The target is an integrase DNA-binding domain-containing protein from Neisseriaceae, and the sequence used here may be one domain of it. The site is a largely hydrophobic surface formed by helices and neighbouring strands, and the binder is a nanobody (VHH).

Target sequence: MPLNDRQIKNAKPAETGKKTKMFDGGGLYLEVTPAGGKVFRLKYRIDGKEKTFTIGKYPTISLVEARQAAENARCLLVSPPYFYIQPFVYK

Starting nanobody: QLQLVESGGGLVQAGGSLRLSCTASGSTYAMGWFRQGPGKEREFVASINILNGRTFYVDSVKGRFTISRDNAKNTLYLQMNSLKSEDTAVYYCAAFGSGYRPTFDHWGKGTRVTVSS

Predicted structure:
Amino acid sequence: MPLNDRQIKNAKPAETGKKTKMFDGGGLYLEVTPAGGKVFRLKYRIDGKEKTFTIGKYPTISLVEARQAAENARCLLVSPPYFYIQPFVYK
Amino acid sequence: QLQLVESGGGLVQAGGSLRLSCTASGSTYAMGWFRQGPGKEREFVASINILNGRTFYVDSVKGRFTISRDNAKNTLYLQMNSLKSEDTAVYYCAAFGSGYRPTFDHWGKGTRVTVSS
């Protein structure tokens, strides 16, 4: 089940003192540390090996922003390099 | 705020070599090198996908340039061998770092490479 803002805001550290993971889907999850810190991470695989990419801390990074970052990372993983090197003029 | 700082540019004889460096101040999804020669538009040179390590080069530099990254130091390299006069340009480090746009959205100030005959 996808996360919502209420679940993230109310998430508490596990009584066991271990990190917990609350999954949003597609490999995106919120990691809740024993100290109560909340960090968005993306789980993905390269050649059968699991990898983790850190997106940022909640609430500095919102759920919406974390979903966009995860989508961009997933697109980069499957896209030819020329998709992300297309000319795009910034001033 | 993500910042990119290039170094390693200079004057070199044709046939020579240089290695450019670019240090990033934060996390990136992809990094690359672009260049702008005198009177020309900025053009793509090489890129590396940080998530999976795949590299891509413009045809004119294949076999001569090698892009690499030291993940521990957040440093991107461009090894340039067999340099030609047409490689003369300001070289820019670029990164896809924001996650809001599927493009290179952060740029360094550039480092000048001059190849003399």

All structures and binding effects described here are computed predictions, however plausible, and none is a measurement. Numbering runs sequentially along each chain and follows no antibody scheme.

In the starting model, binder Y29 and L51 lie against target F53, A73 and L76, while binder F44, F56 and F104 gather around target I85. Each design makes one mutation in the parent sequence, meaning the best nanobody so far, and is compared with it.

What does F104I, in the binder's CDR3 loop, do to binding?

Result: The mutation is expected to hurt, and the parent sequence stays. Binder F104 rests against target Y84 and I85, whereas the isoleucine design cannot be placed on the target with confidence. Isoleucine is hydrophobic too, which suggests that the ring's reach or flat face matters.

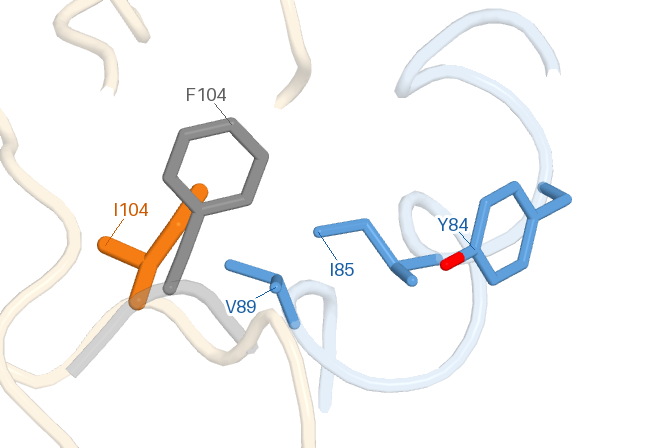
F104I beside target Y84, I85 and V89, with the old side chain in gray, the new one in orange and target residues in blue. Here and below, any dashes link polar atoms that lie close in one sampled model; some don't hold up in repeat predictions, and the text doesn't count them.

How does the binder fare with D105I, which makes an acidic CDR3 residue hydrophobic?

Result: D105I is predicted to weaken binding and is dropped. The aspartate has no consistent contact with the target, and the mutant has no reliable pose, so contacts do not explain the loss. An effect on loop shape is possible.

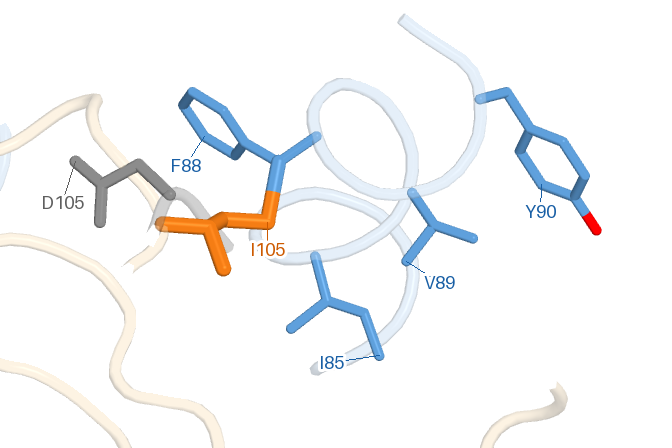
D105I with target I85, F88, V89 and Y90.

What happens when R54T puts a short, neutral side chain in CDR2?

Result: This is expected to help, and R54T enters the parent sequence. The arginine only grazes target S79 and P81, and the threonine keeps a faint contact with P81. No new interaction accounts for the gain, though shedding a long, charged side chain at the rim may make the loop easier to seat.

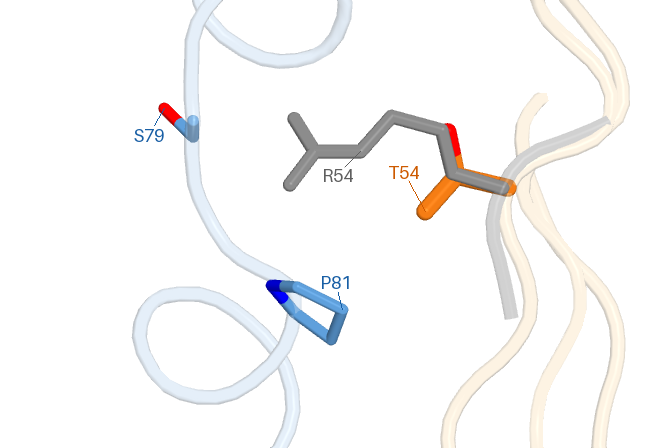
R54T near target S79 and P81.

With R54T in place, how does F104M compare?

Result: Binding is predicted to weaken, so binder F104 stays. The ring's contacts with target Y84 and I85 give way to an uncertain placement. Methionine is longer and more flexible than isoleucine, yet it also falls short, which again points to a preference for an aromatic ring.

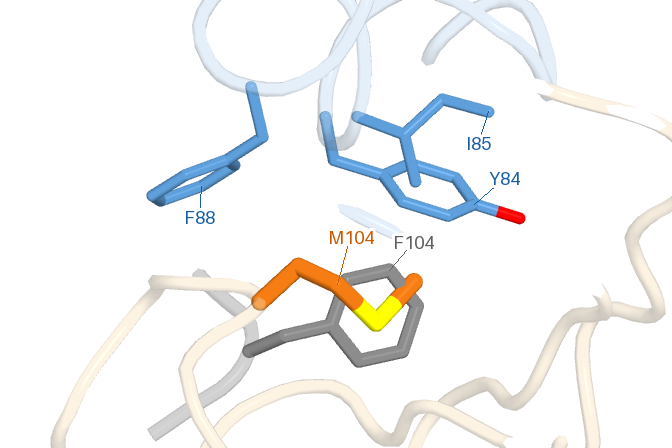
F104M alongside target Y84, I85 and F88.

What is the effect of N49S, a swap between two polar residues in CDR2?

Result: It is expected to hurt badly and is discarded. Binder N49 forms a hydrogen bond to the backbone of target L76 and also leans on that residue, while the serine design finds no convincing pose. Serine can form hydrogen bonds but may be too short to make this one.

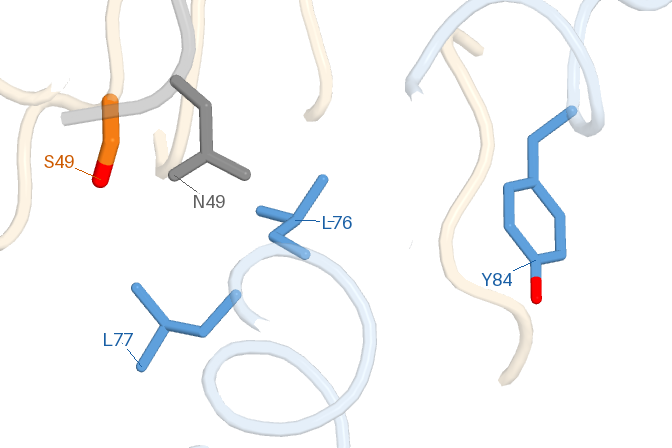
N49S with target L76, L77 and Y84.

How does F96T, at the start of CDR3, affect the design?

Result: The mutation is predicted to weaken binding greatly, and the parent sequence is unchanged. Binder F96 sits against target L76, in the middle of the site. With threonine the model settles on no dependable arrangement, perhaps because a small polar side chain leaves that leucine poorly covered.

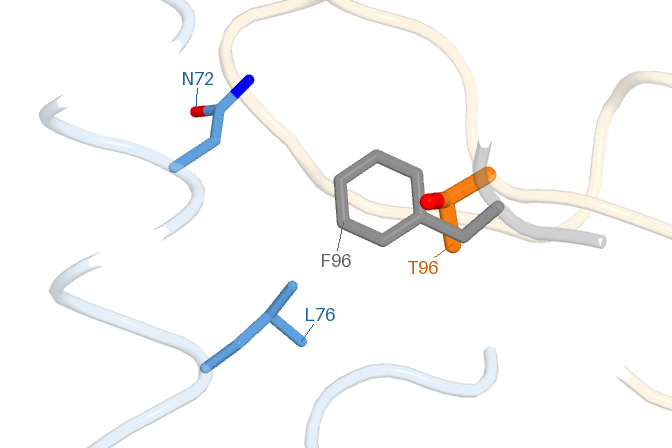
F96T near target N72 and L76.

What follows from L51I, which exchanges a CDR2 leucine for its isomer?

Result: Much weaker binding is predicted, so the leucine remains. Binder L51 nestles among target Y44, F53, A73, L76 and L77, and its backbone forms a hydrogen bond to Y44. The isoleucine design cannot be reliably positioned. Moving the branch next to the backbone probably spoils a close fit, even though size and hydrophobicity hardly change.

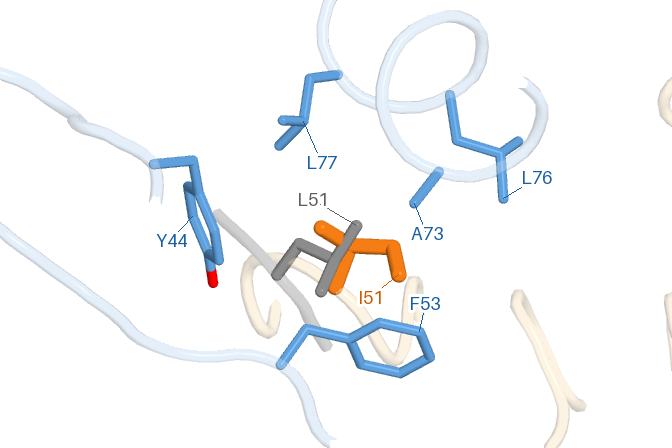
L51I among target Y44, F53, A73, L76 and L77.

How does the binder respond to T28R, which adds a positive charge to CDR1?

Result: T28R is expected to hurt a great deal and is left behind. The threonine only brushes target F53, and the arginine design has no trustworthy pose. So light a contact does not explain so large a loss.

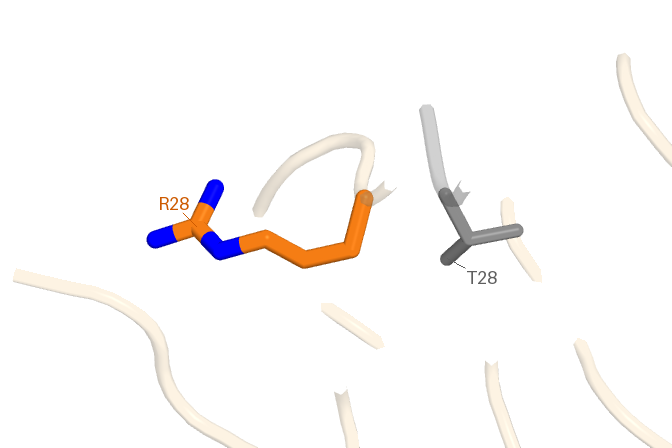
T28R, with no target residue near enough to be drawn.

What does an aromatic ring do in CDR2, as L51F?

Result: It is predicted to weaken binding sharply, and binder L51 is kept. The leucine's contacts with target Y44, F53, A73, L76 and L77 have no confident counterpart in the mutant. Together with L51I, this suggests a pocket that selects for shape, suiting neither a larger side chain nor a differently branched one.

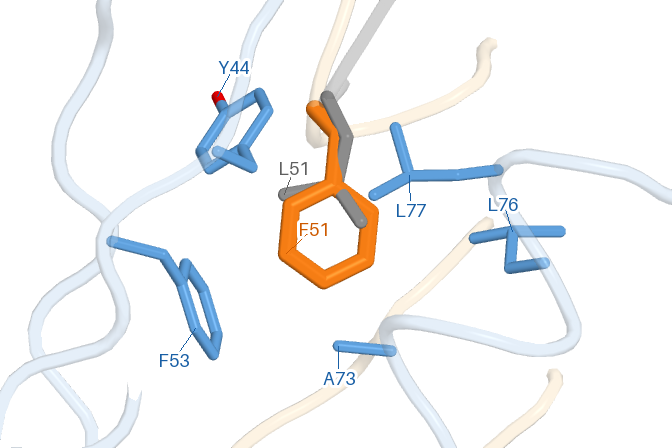
L51F with target Y44, F53, A73, L76 and L77.

How does R101H, in CDR3, compare with the parent sequence?

Result: Histidine is expected to hurt and is not adopted. Binder R101 makes only glancing contact with target N72, and the mutant's position on the target is unresolved. The contacts leave the reason open.

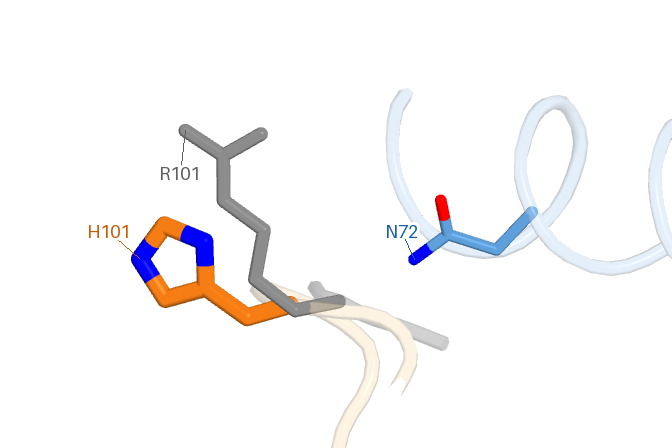
R101H beside target N72.

What comes of removing a hydroxyl group from CDR1 with Y29F?

Result: Predicted binding is about the same, so the parent sequence stands. The tyrosine contacts target F53, A69 and L76, and phenylalanine keeps these while also reaching N72 and A73. The hydroxyl appears dispensable, and touching more residues does not by itself make a better design.

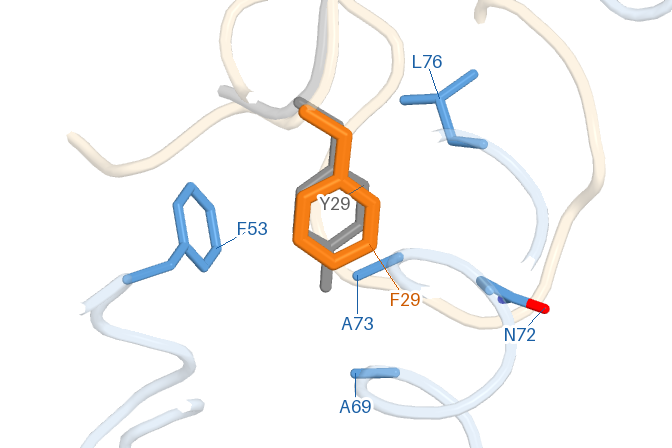
Y29F with target F53, A69, N72, A73 and L76.

What happens when N49I trades an amide for a hydrophobic side chain?

Result: N49I is predicted to weaken binding and is set aside. Isoleucine's side chain cannot reproduce the asparagine's hydrogen bond to the backbone of target L76, and no clear pose emerges. Added hydrophobic surface seems a poor substitute for that bond.

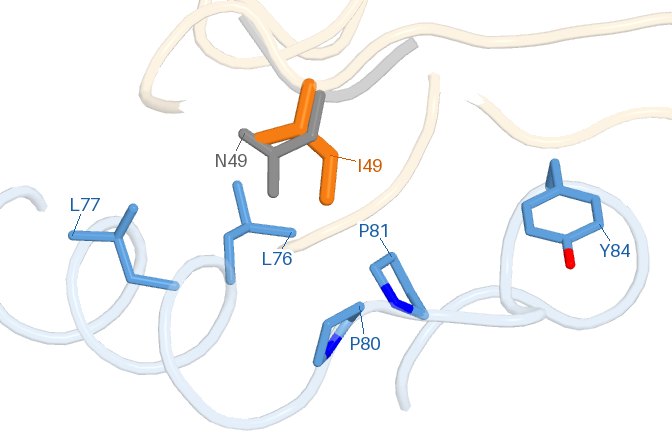
N49I near target L76, L77, P80, P81 and Y84.

How does the design fare when F104R brings a charge into CDR3?

Result: This mutation is expected to hurt severely, and the phenylalanine stays. The ring lies on target Y84 and I85, but the arginine design has no secure placement. The loss is larger than with isoleucine or methionine, plausibly because burying a charge adds to the cost of losing the ring.

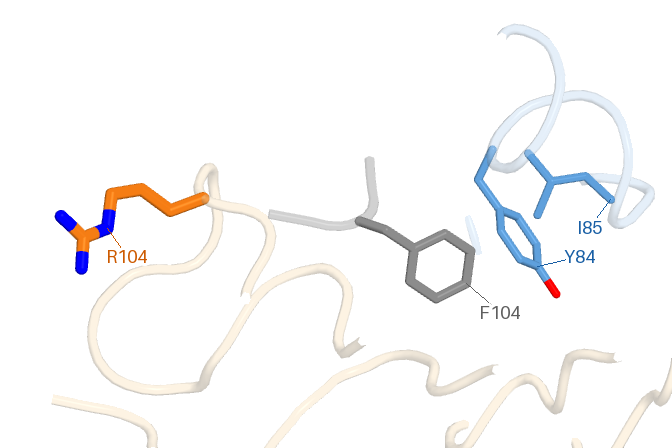
F104R laid onto the parent's pose, beside target Y84 and I85.

What is the effect of Y29M, which replaces a CDR1 ring with a flexible chain?

Result: Y29M is predicted to strengthen binding and joins R54T in the parent sequence. Like the tyrosine, methionine contacts target F53 and A69, and in this model it exchanges L76 for N72 and A73. Elsewhere, binder F96 gains a contact with target Y84. A pliable hydrophobic chain may fit between strand and helix better than either tyrosine or phenylalanine.

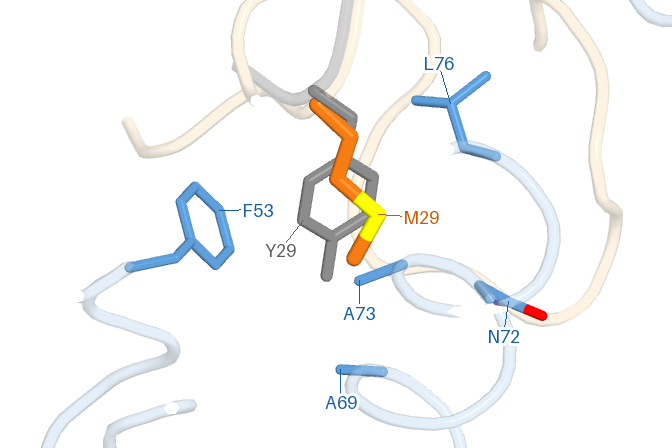
Y29M among target F53, A69, N72, A73 and L76.

What does a long, basic side chain do in CDR1, as S27R?

Result: It is expected to hurt, so the serine is retained. Binder S27 touches target F53 and forms a hydrogen bond to the backbone of target T54. Arginine lies against both residues but loses the bond. Although binder Y100 gains a contact with target Q68, the extra packing apparently does not compensate.

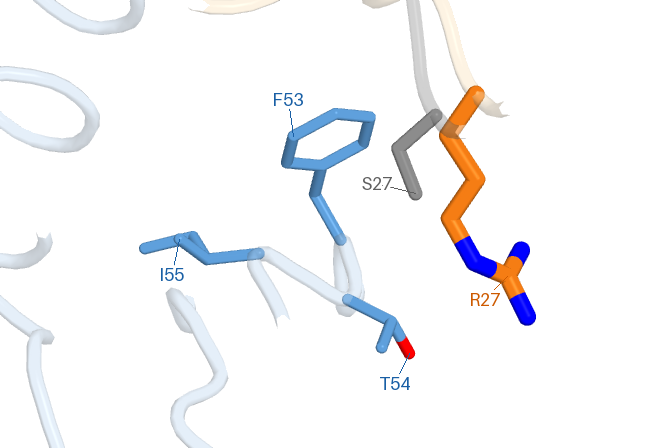
S27R with target F53, T54 and I55.

How does P102L, in the middle of CDR3, change the design?

Result: The mutation is predicted to strengthen binding greatly and is carried forward with R54T and Y29M. The proline scarcely reaches target Y84, whereas leucine settles against target N72 and C75. The longer hydrophobic side chain probably covers helix surface that proline leaves open, and freeing the backbone from proline's ring may also contribute.

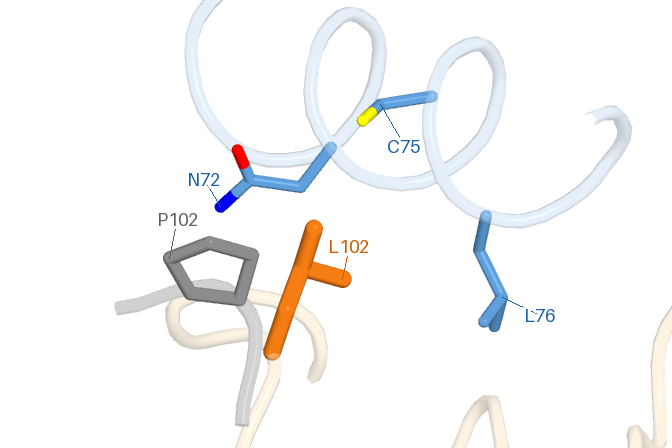
P102L beside target N72, C75 and L76.

What happens when N49W places a large aromatic group in CDR2?

Result: N49W is expected to hurt greatly and is not kept. The asparagine's contact with target L76, including the hydrogen bond to its backbone, gives way to an ill-defined pose. Tryptophan may crowd the interface. Since serine and isoleucine also lose ground, this position seems to need both asparagine's size and its amide.

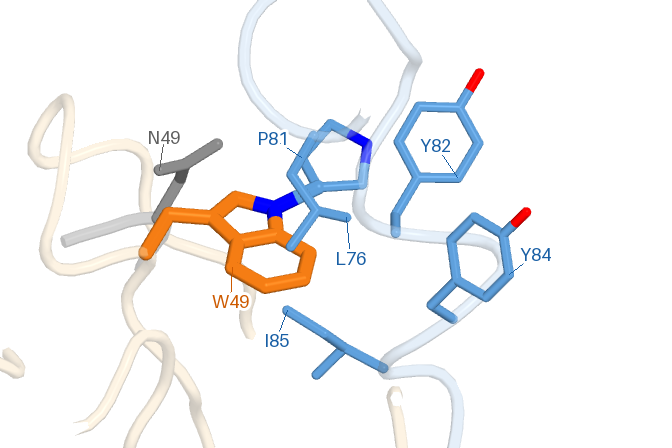
N49W with target L76, P81, Y82, Y84 and I85.

How does M29Q, a polar replacement of similar length, compare?

Result: Binding is predicted to be far weaker, and methionine stays. In the parent sequence, binder M29 contacts target F53, A69, A73 and L76, while the glutamine design cannot be docked with confidence. Those partners are all nonpolar, so an amide would probably give up water without gaining hydrogen bonds. Tyrosine, despite its hydroxyl, can at least offer them a ring.

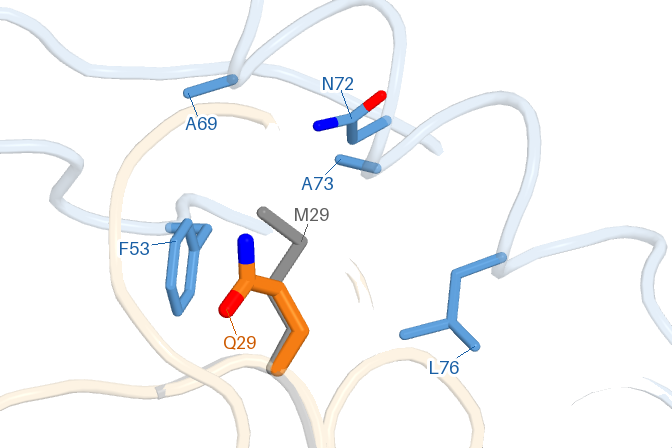
M29Q laid onto the parent's pose, with target F53, A69, N72, A73 and L76.

The best design overall carries Y29M, R54T and P102L. It is predicted to bind far more strongly than the starting nanobody, and its interface is modelled with moderate confidence.

Final nanobody: QLQLVESGGGLVQAGGSLRLSCTASGSTMAMGWFRQGPGKEREFVASINILNGTTFYVDSVKGRFTISRDNAKNTLYLQMNSLKSEDTAVYYCAAFGSGYRLTFDHWGKGTRVTVSS

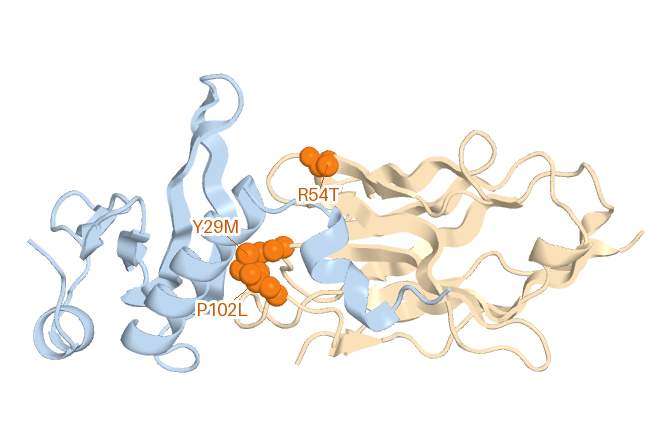
The whole final complex, with the target in pale blue, the binder in pale orange and the side chains that differ from the start as orange spheres.

The predictions favor a binder that covers the hydrophobic patch around target F53, A73 and L76 with closely fitting side chains. That means leucine at binder position 51, flexible methionine at 29 and phenylalanine at 96, with leucine at 102 extending the contact to target N72 and C75. Phenylalanine is also preferred at binder position 104, which lies on target Y84 and I85 in earlier models and joins binder F34 and W107 on target F88 in the final one. Binder F44 and F56 cover target I85, though no design tests them.

Short polar residues are favored where they reach the target's backbone, as binder N49 does at target L76 and binder S27 does at target T54. At the rim, threonine is preferred to arginine at binder position 54.

On the binder, the predictions argue against reshaping L51, replacing N49, putting glutamine at 29 or threonine at 96, and introducing arginine at 27, 28 or 104. They also call for care with binder T28, R101 and D105, which make little or no contact with the target but whose tested replacements are all expected to weaken binding.